# Nanobody design against a single-stranded DNA-binding protein

The target was a single-stranded DNA-binding protein from Bacillota.

Target sequence: MNVVVETGRLVADPELRHTTSDIAVTGIRIAVNRPWRKDQEQKADFLDVTAWRGTAEFICRNFSKGDMIEVHGALRVADDYTDHDGNKRYGRPYILANDVGFCGSKSNAKKDTTSSSPKSVSGDTGDFQALPDDDDLPF

Starting nanobody sequence: QVQLQESGGGLVQAGGSLRLSCAASGSILFDAEKGWYRQAPGKQRELVAVILFGEFKYADSVKGRFTISRDNAKNTVYLQMDSLRPEDTAVYYCNAERLQPGLYEYWGQGTQVTVSS

Here is the predicted structure of the unmutated complex.
């Protein structure tokens, strides 16, 4: 069983790309805040997410930089590789998305399955993180 | 770096079978779109088959005759070619495409398949 669920904010606008066989793909990076503590600096984890096909198209159509996104997927580790200098590099972890969802909007209240316009969602709290350090948002 | 090496090509009579193999080194063939393309002399390279997370796509000209498969433990992708015809004669190329760290195409050097009448 390999299941990951994460909620975080996109650090940049998603870009939709296509393989040579015309299969849709996108990669996003999300910032997931760590629990805030009064005597510690606010930190975020940056997680890479890859989506294919309809999930990729849905992300690119409905989400922008700073939006909160809920990701359901599997944790994967990219293969190790040898860089151009001959040094071995370990592959980085990423989430292979099976499904994604809106988070924190009233359109998300168990019945807004027909909407595809997240950029106009009024549930946007205005908080987004272009750079992860020292944001102080509690949970 | 991903490096792809094809094997299994050769000369076969029409109606015969071949199995092509594509071994990857340092590859994430599991997490990438993987496939086979072919190019006959004087023609453009064309799709034969692709696999992505257990889903398949085949060119119409090979449906029912060719089967793509993978062995993740050996980091290898296969093309089983049955009921071969002279028009299947081409150089067959293995291909992989992945997003991480960016959208990259990887190609093998090709293996010749010749189907004689």
């Amino acid at each position: 069983m390999n299941v990951v669920v994460e909620t975080g904010r996109l650090v940049a606008d998603p870009e939709l790309r296509h393989t040579t066989s015309d299969i849709a793909v996108t990669g996003i990076r999300i910032a997931v805040n760590r629990p805030w503590r009064k005597d510690q600096e606010q930190k975020a984890d940056f997680l890479d997410v890859t989506a294919w096909r309809g999930t990729a198209e849905f992300i690119c159509r409905n989400f922008s930089k700073g939006d909160m996104i809920e990701v359901h997927g599997a944790l994967r580790v990219a293969d190790d590789y040898t860089d151009h200098d001959g040094n071995k590099r370990y592959g980085r972890p990423y989430i292979l998305a099976n499904d994604v969802g809106f988070c924190g909007s009233k359109s998300n209240a168990k019945k807004d399955t027909t909407s595809s316009s997240p950029k106009s969602v009024s549930g946007d709290t205005g908080d987004f993180q272009a750079l992860p350090d020292d944001d102080d948002l509690p949970f | 770096q991903v490096q792809l090496q094809e094997s299994g090509g050769g000369l076969v009579q029409a109606g015969g079978s071949l199995r092509l193999s594509c071994a990857a080194s340092g590859s994430i063939l599991f997490d990438a779109e993987k496939g086979w393309y072919r190019q006959a002399p004087g023609k453009q390279r064309e799709l034969v088959a692709v696999i992505l997370f257990g889903e398949f796509k085949y060119a119409d000209s090979v449906k029912g005759r060719f089967t793509i498969s993978r062995d993740n433990a050996k980091n290898t992708v296969y093309l089983q070619m049955d009921s071969l015809r002279p028009e299947d004669t081409a150089v067959y190329y293995c291909n992989a495409e992945r997003l991480q760290p960016g959208l990259y195409e990887y190609w093998g050097q090709g293996t010749q398949v010749t189907v004689s009448s």

Every complex described here was modelled, and every binding outcome was predicted from those models rather than measured.

## Round 1

The binder's edits were G to S at position 26, S to W at position 27 and L to T at position 52. In CDR1, G26 had no stable contact and S27 grazed target D79. In CDR2, L52 lay against target W52 and R53.

This variant was predicted to bind more loosely than the starting design, which remained the template. It could not be placed reliably on the target, so no contacts explained the result.

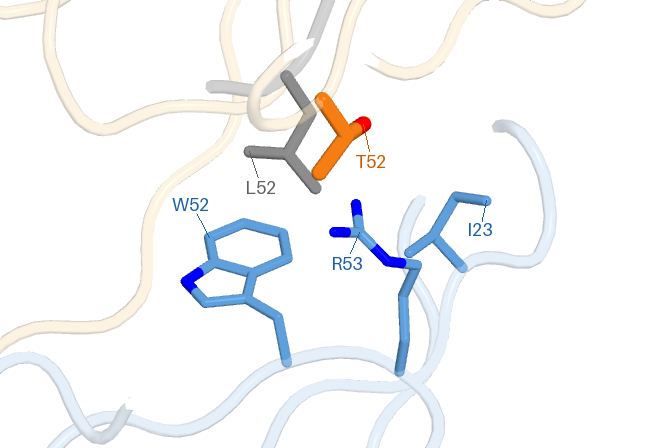
L to T at position 52 is shown with the old side chain gray, the new one orange, and target I23, W52 and R53 blue. Here and below, any dashes link polar atoms that lie close in one sampled model; a bond that most other predictions lack is treated as absent in the text.

## Round 2

The edits were F to D at position 53 and P to R at position 101. F53 rested on target W52 and L96, while P101, in CDR3, had no lasting contact.

The predicted hold on the target was tighter, and both edits entered the template. D53 only brushed target R53 and L96, and R101 sat near the like charge of target R92. These contacts did not account for the gain.

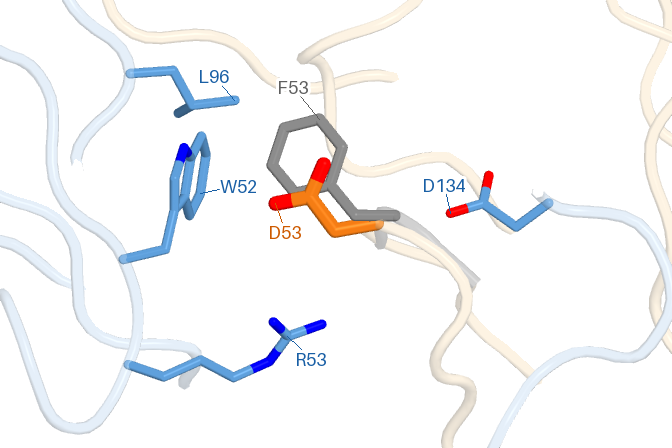
F to D at position 53 is shown by target W52, R53 and L96, with the old binder laid onto the new pose.

## Round 3

This round combined L to S at position 52, R to T at position 101 and G to Y at position 102. L52 touched target I23, W52 and R53, with a backbone hydrogen bond to R53. R101 lay near target R92, and G102 had no steady partner.

The edits were computed to be unfavorable and were dropped. No dependable pose emerged, though serine may have been too small and polar to replace leucine.

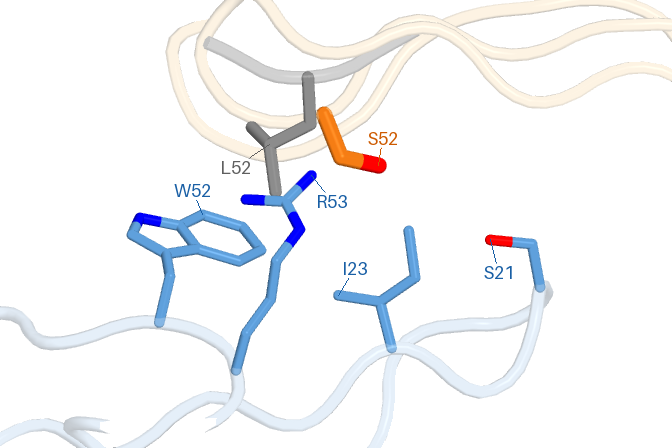
L to S at position 52 is shown by target I23, W52 and R53.

## Round 4

The edits were E to L at position 33 and L to G at position 99. E33 hydrogen-bonded to target T19 and S21 and touched I23. L99 lay on target strand residues V25, T26 and T50.

According to the model, the pair decreased binding, and the template stood. The pose was uncertain, but leucine's side chain cannot hydrogen-bond and glycine offers none for packing, so either edit could have hurt.

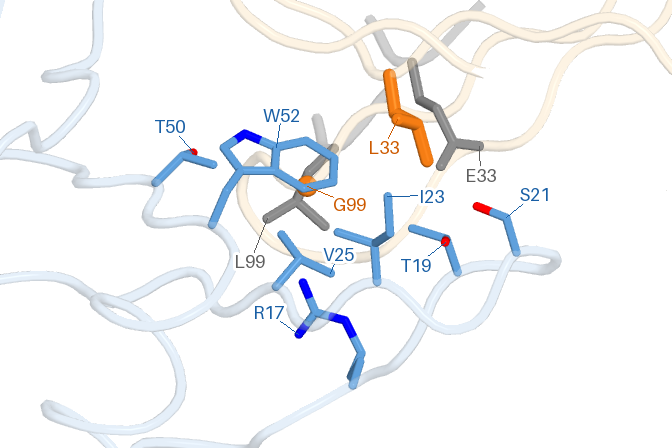
E to L at position 33 and L to G at position 99 are shown by target T19, S21, V25 and T50.

## Round 5

L to I at position 52 came with G to V at position 54. L52 sat against target I23, W52 and R53, while G54 made no regular contact.

Predicted affinity fell sharply, and neither edit was kept. With no reliable pose, the cause stayed open. Side chains that branch next to the backbone may have strained CDR2.

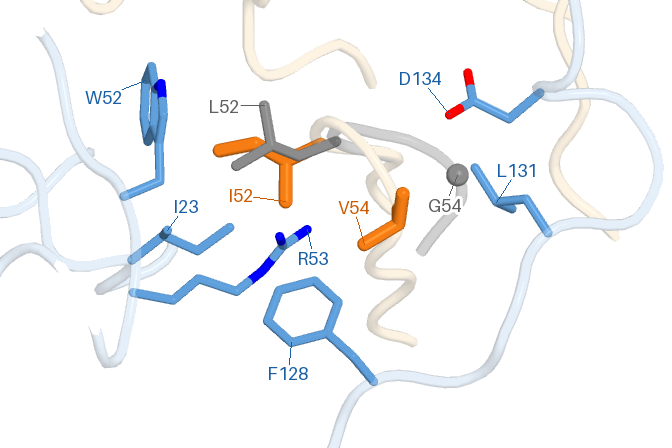
L to I at position 52 and G to V at position 54 are shown by target I23, W52 and R53, with the variant laid onto the earlier pose.

## Round 6

The edits were I to T at position 28, L to F at position 99 and E to S at position 105. I28 grazed target D79, L99 covered target V25, T26 and T50, and E105 brushed target T20.

This variant was predicted to bind far more tightly and became the template. In a shifted pose, T28 hydrogen-bonded to target D79, F99 extended the packing to target G27, and S105 still only brushed T20. Binder R101 gained a salt bridge with target D48, and binder L103 reached target V25. A hydroxyl beside an acid and a flat ring over a strand plausibly helped, though neither was tested alone.

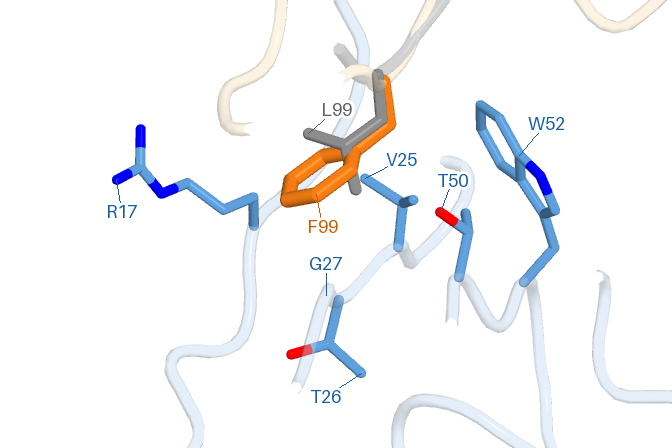
L to F at position 99 is shown by target V25, T26, G27 and T50.

## Round 7

This round tried L to F at position 29, F to T at position 56 and Q to Y at position 100. The L29 backbone hydrogen-bonded to target D79, F56 had no stable contact, and Q100 touched target A78.

The modelled hold became much tighter, and all three edits were carried forward. F29 kept the backbone bond and T56 stayed unengaged. Y100 nestled among target A78, Y81, R92 and Y94 and hydrogen-bonded to the R92 backbone. Binder T28 and D31 also added contact with target D79 and R76, respectively. Tyrosine's ring and hydroxyl seemed the likeliest contributors, but that edit was not isolated.

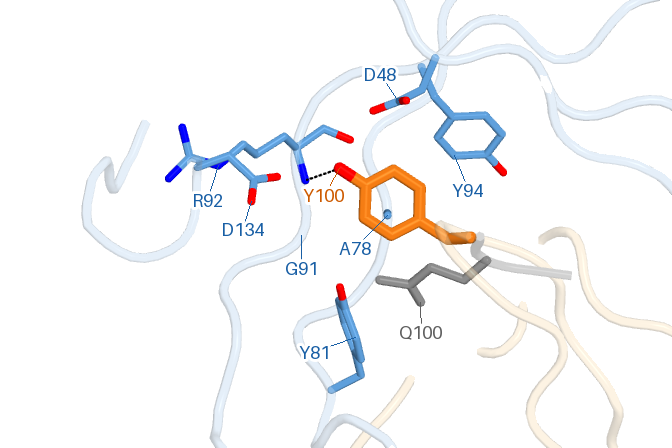
Q to Y at position 100 is shown by target A78, Y81, R92 and Y94.

## Round 8

The edits were F to Y at position 29 and R to Y at position 101. F29 bonded through its backbone to target D79. R101 formed a salt bridge with target D48, close to the target's positive R29 and R92.

The prediction was strongly unfavorable, so the template was retained. Y29 merely grazed target D79, while Y101 hydrogen-bonded to target D48 and touched P132 and L137. Binder F30 lost target R76, and binder Y104 lost target Y81. A neutral hydrogen bond may have been a poor substitute for the charge pair.

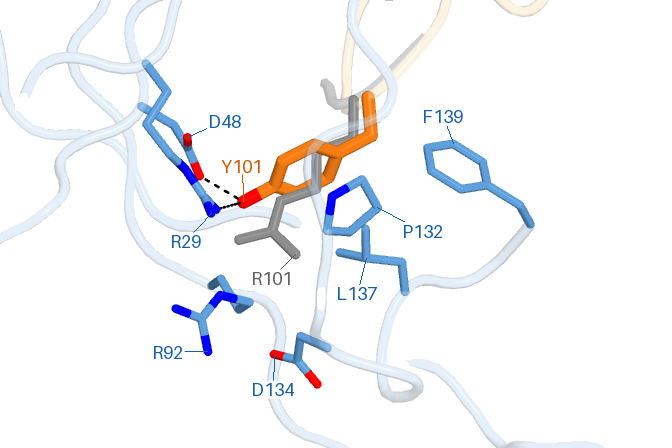
R to Y at position 101 is shown by target D48, P132 and L137.

## Round 9

K to T at position 57 was paired with Y to Q at position 104. K57 hydrogen-bonded to the backbone of target S21, and Y104 leaned on target Y81, D83 and H84.

In the model, these edits decreased binding, and they were dropped. Neither new residue held a contact, and binder Y100 parted from target Y81. Threonine probably lacked lysine's reach, and glutamine lacked tyrosine's broad face.

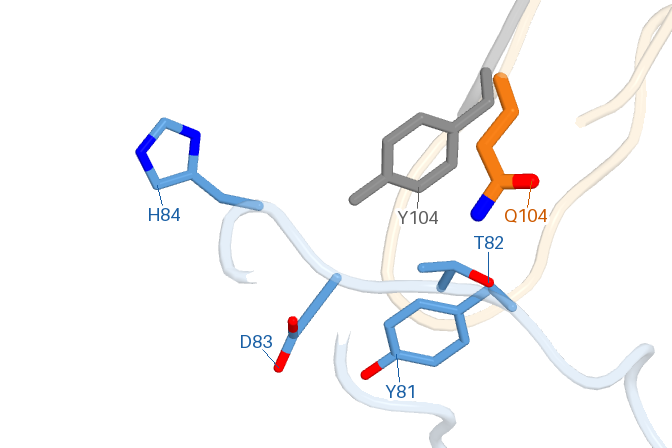
Y to Q at position 104 is shown by target Y81, D83 and H84.

## Round 10

The edits were D to N at position 31, L to F at position 52 and Y to T at position 104. D31 formed a salt bridge with target R76, hydrogen-bonded to Y94 and touched L96. L52 met target I23, W52 and R53, and Y104 met target Y81, D83 and H84.

Computed affinity fell steeply, leaving the template unchanged. N31 traded the salt bridge for hydrogen bonds to target R76, V77 and D79. F52 lost target I23 and the bond to R53, and T104 disengaged. The rearranged CDR1 contacts apparently could not offset these losses.

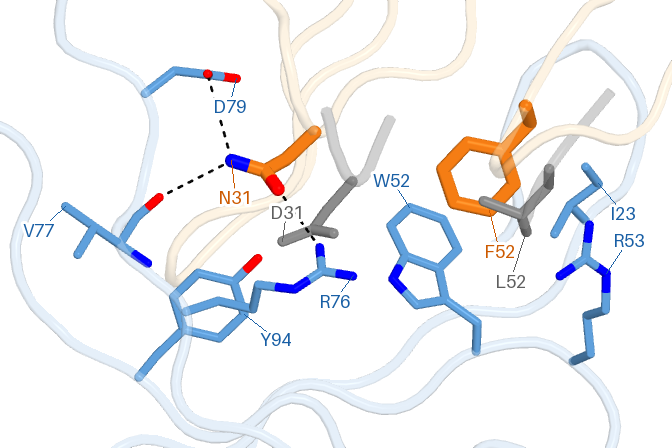
D to N at position 31 and L to F at position 52 are shown by target W52, R53, R76 and D79.

## Round 11

This round combined D to E at position 31, F to T at position 99 and Y to L at position 104. D31 paired with target R76, F99 covered target V25 through G27 and T50, and Y104 lay on target Y81, D83 and H84.

The variant was predicted to bind far more loosely and was set aside. E31 touched target Y94 but lost the salt bridge and approached the negative D79. T99 kept only target V25 and T50, and L104 had no steady partner. Length, as well as charge, seemed to matter at position 31.

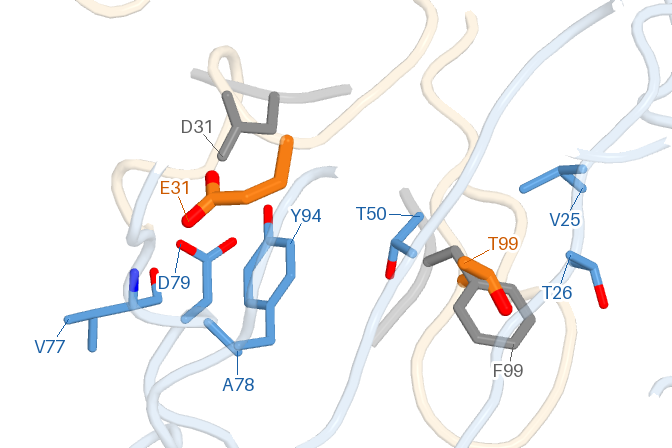
F to T at position 99 and D to E at position 31 are shown by target V25, T50, D79 and Y94.

## Round 12

The edits were L to E at position 52, Y to L at position 100 and Y to S at position 104. L52 touched target I23, W52 and R53, and both tyrosines counted target Y81 among their partners.

The expected hold was much looser, and the template stayed. E52 formed a salt bridge with target R53, but binder E55 lost its own. L100 retained only target A78 and Y94, and S104 made no stable contact. Exchanging one salt bridge for another probably did little to repay the lost aromatic packing.

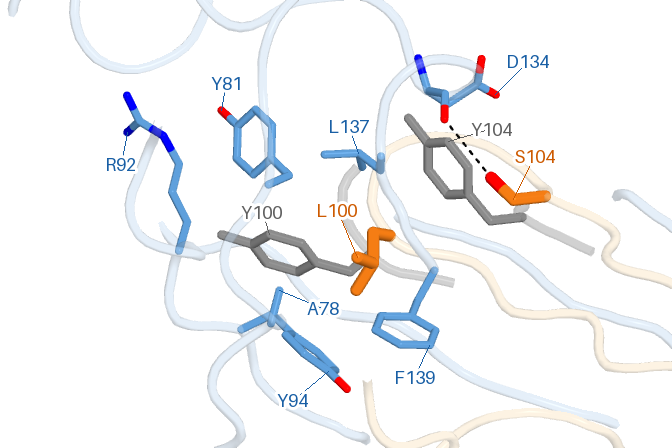
Y to L at position 100 and Y to S at position 104 are shown by target A78, Y81, R92 and Y94.

## Round 13

CDR3 received R to M at position 98, R to Q at position 101 and L to I at position 103. R98 touched target Y81, R101 paired with target D48, and L103 lay across target R17, T19 and V25.

The set was modelled as highly unfavorable and was discarded. M98 touched target D79 and Y81, Q101 only skimmed target R29 and D48, and I103 met target H18 and V25. CDR1's bonds to target D79 also rearranged. The missing salt bridge and altered packing may both have contributed.

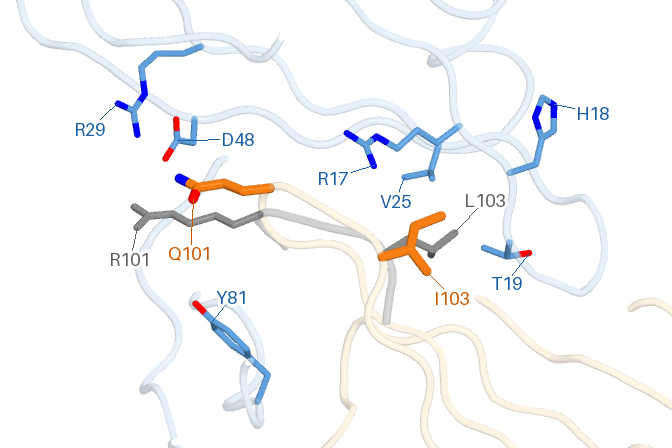
L to I at position 103 and R to Q at position 101 are shown by target R17, H18, V25 and D48.

## Round 14

The edits were S to G at position 27, F to L at position 30 and Y to L at position 104. S27 hydrogen-bonded to target D79, F30 rested on target R76, and Y104 met target Y81, D83 and H84.

According to the model, binding decreased greatly, and no edit was kept. Binder G27 scarcely reached target D79, neither leucine held a contact, and binder Y100 lost target Y81 and its bond to R92. Removing a hydroxyl and two rings likely weakened both CDR1 and CDR3 contacts.

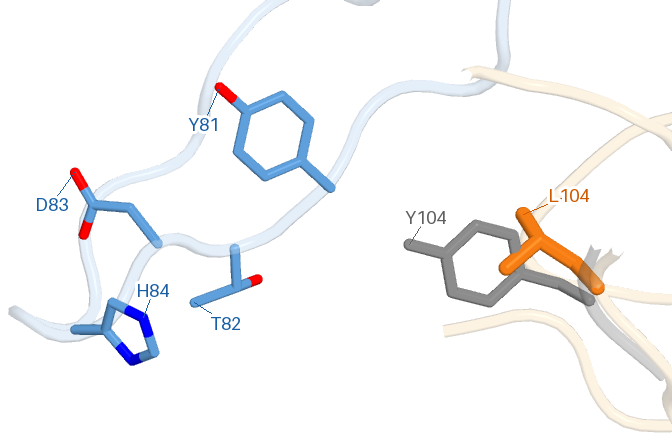
Y to L at position 104 is shown by target Y81, D83 and H84.

## Round 15

F to L at position 99 came with L to Y at position 103. F99 covered target V25 through G27 and T50, and L103 touched target R17, T19 and V25.

Predicted affinity fell, so the template stood. L99 kept its backbone bond to target T50 but packed only against V25 and T26. Y103 preserved leucine's contacts and added a backbone bond to target H84, while binder Y100 lost packing against target R92. The smaller surface at position 99 was a plausible cause.

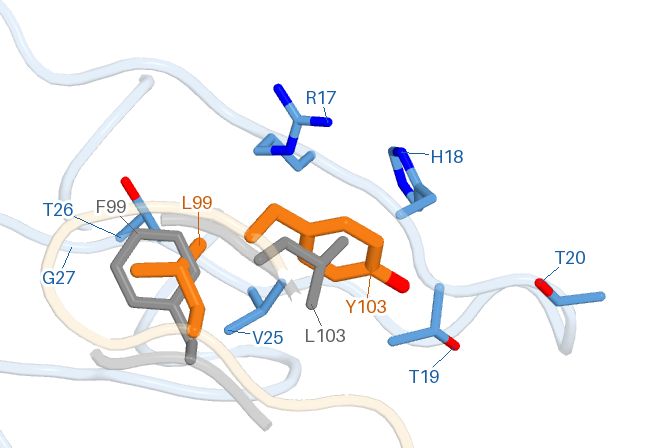
F to L at position 99 and L to Y at position 103 are shown by target R17, T19, V25 and G27.

## Round 16

The edits were K to H at position 57, R to H at position 101 and Y to H at position 104. K57 bonded to target S21, R101 paired with target D48, and Y104 lay on target Y81, D83 and H84.

The computed hold was far looser, and the edits were dropped. H57 had no stable contact, while H101 and H104 instead touched L137 and F139 in the target's tail. Histidine, shorter and mostly uncharged, probably could not fill the original roles.

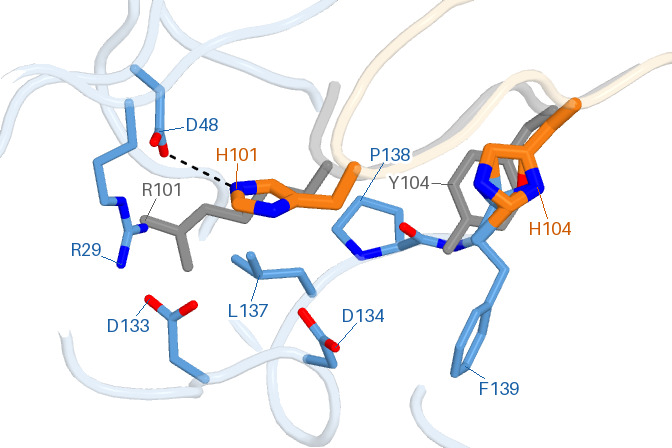
R to H at position 101 and Y to H at position 104 are shown by target D48, L137 and F139.

## Round 17

This round tried F to W at position 29, F to V at position 99 and Y to R at position 106. The F29 backbone bonded to target D79, F99 covered target V25 through G27 and T50, and Y106 grazed target Y81.

The combination was predicted to be very unfavorable and was not adopted. The pose shifted, leaving W29 and R106 without steady partners. V99 kept the backbone bond to target T50 but packed only against V25 and T26. Extra bulk in CDR1 and reduced coverage of the strand may have unsettled the fit.

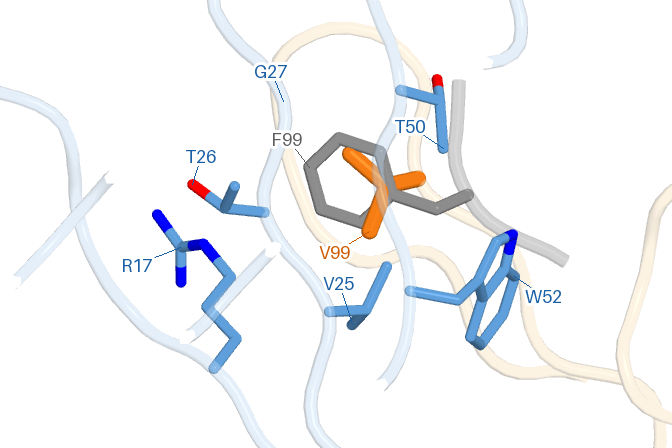
F to V at position 99 is shown by target V25, T26, G27 and T50.

## The best design

The template from round 7 was the best overall, with a confidently modelled interface and far stronger predicted binding than the start. It carried T28, F29, D53, T56, F99, Y100, R101 and S105.

Final sequence: QVQLQESGGGLVQAGGSLRLSCAASGSTFFDAEKGWYRQAPGKQRELVAVILDGETKYADSVKGRFTISRDNAKNTVYLQMDSLRPEDTAVYYCNAERFYRGLYSYWGQGTQVTVSS

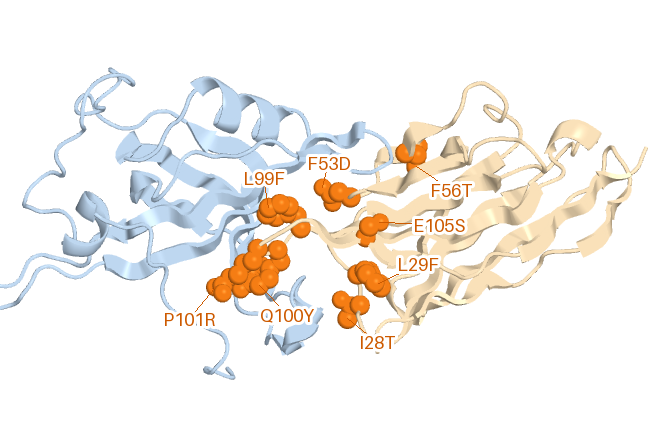
The whole final complex is shown with the target pale blue, the binder pale orange and the side chains that differ from the start as orange spheres.

## What this target wants from a binder

Edits always came in groups, so preferences at single positions were inferred. In CDR3, the predictions favored phenylalanine at 99 over target V25 through G27, and tyrosines at 100 and 104 around target Y81. They also favored arginine at 101 to pair with target D48, and leucine at 103 against target R17, T19 and V25.

In CDR1, they favored small hydroxyl side chains at 27 and 28 for target D79, with phenylalanine at 30 and aspartate at 31 for target R76. Binder E33, K57 and E97 supplied hydrogen bonds along target T19 through S21. In CDR2, leucine at 52 suited target I23, W52 and R53, while binder E55 paired with that arginine.

The predictions argued against shrinking the binder's aromatic residues at 99, 100 and 104, removing the charge at 31 or 101, or lengthening the acid at 31. Every variant that replaced binder L52 or Y104 was predicted to bind more weakly, even when it made new contacts.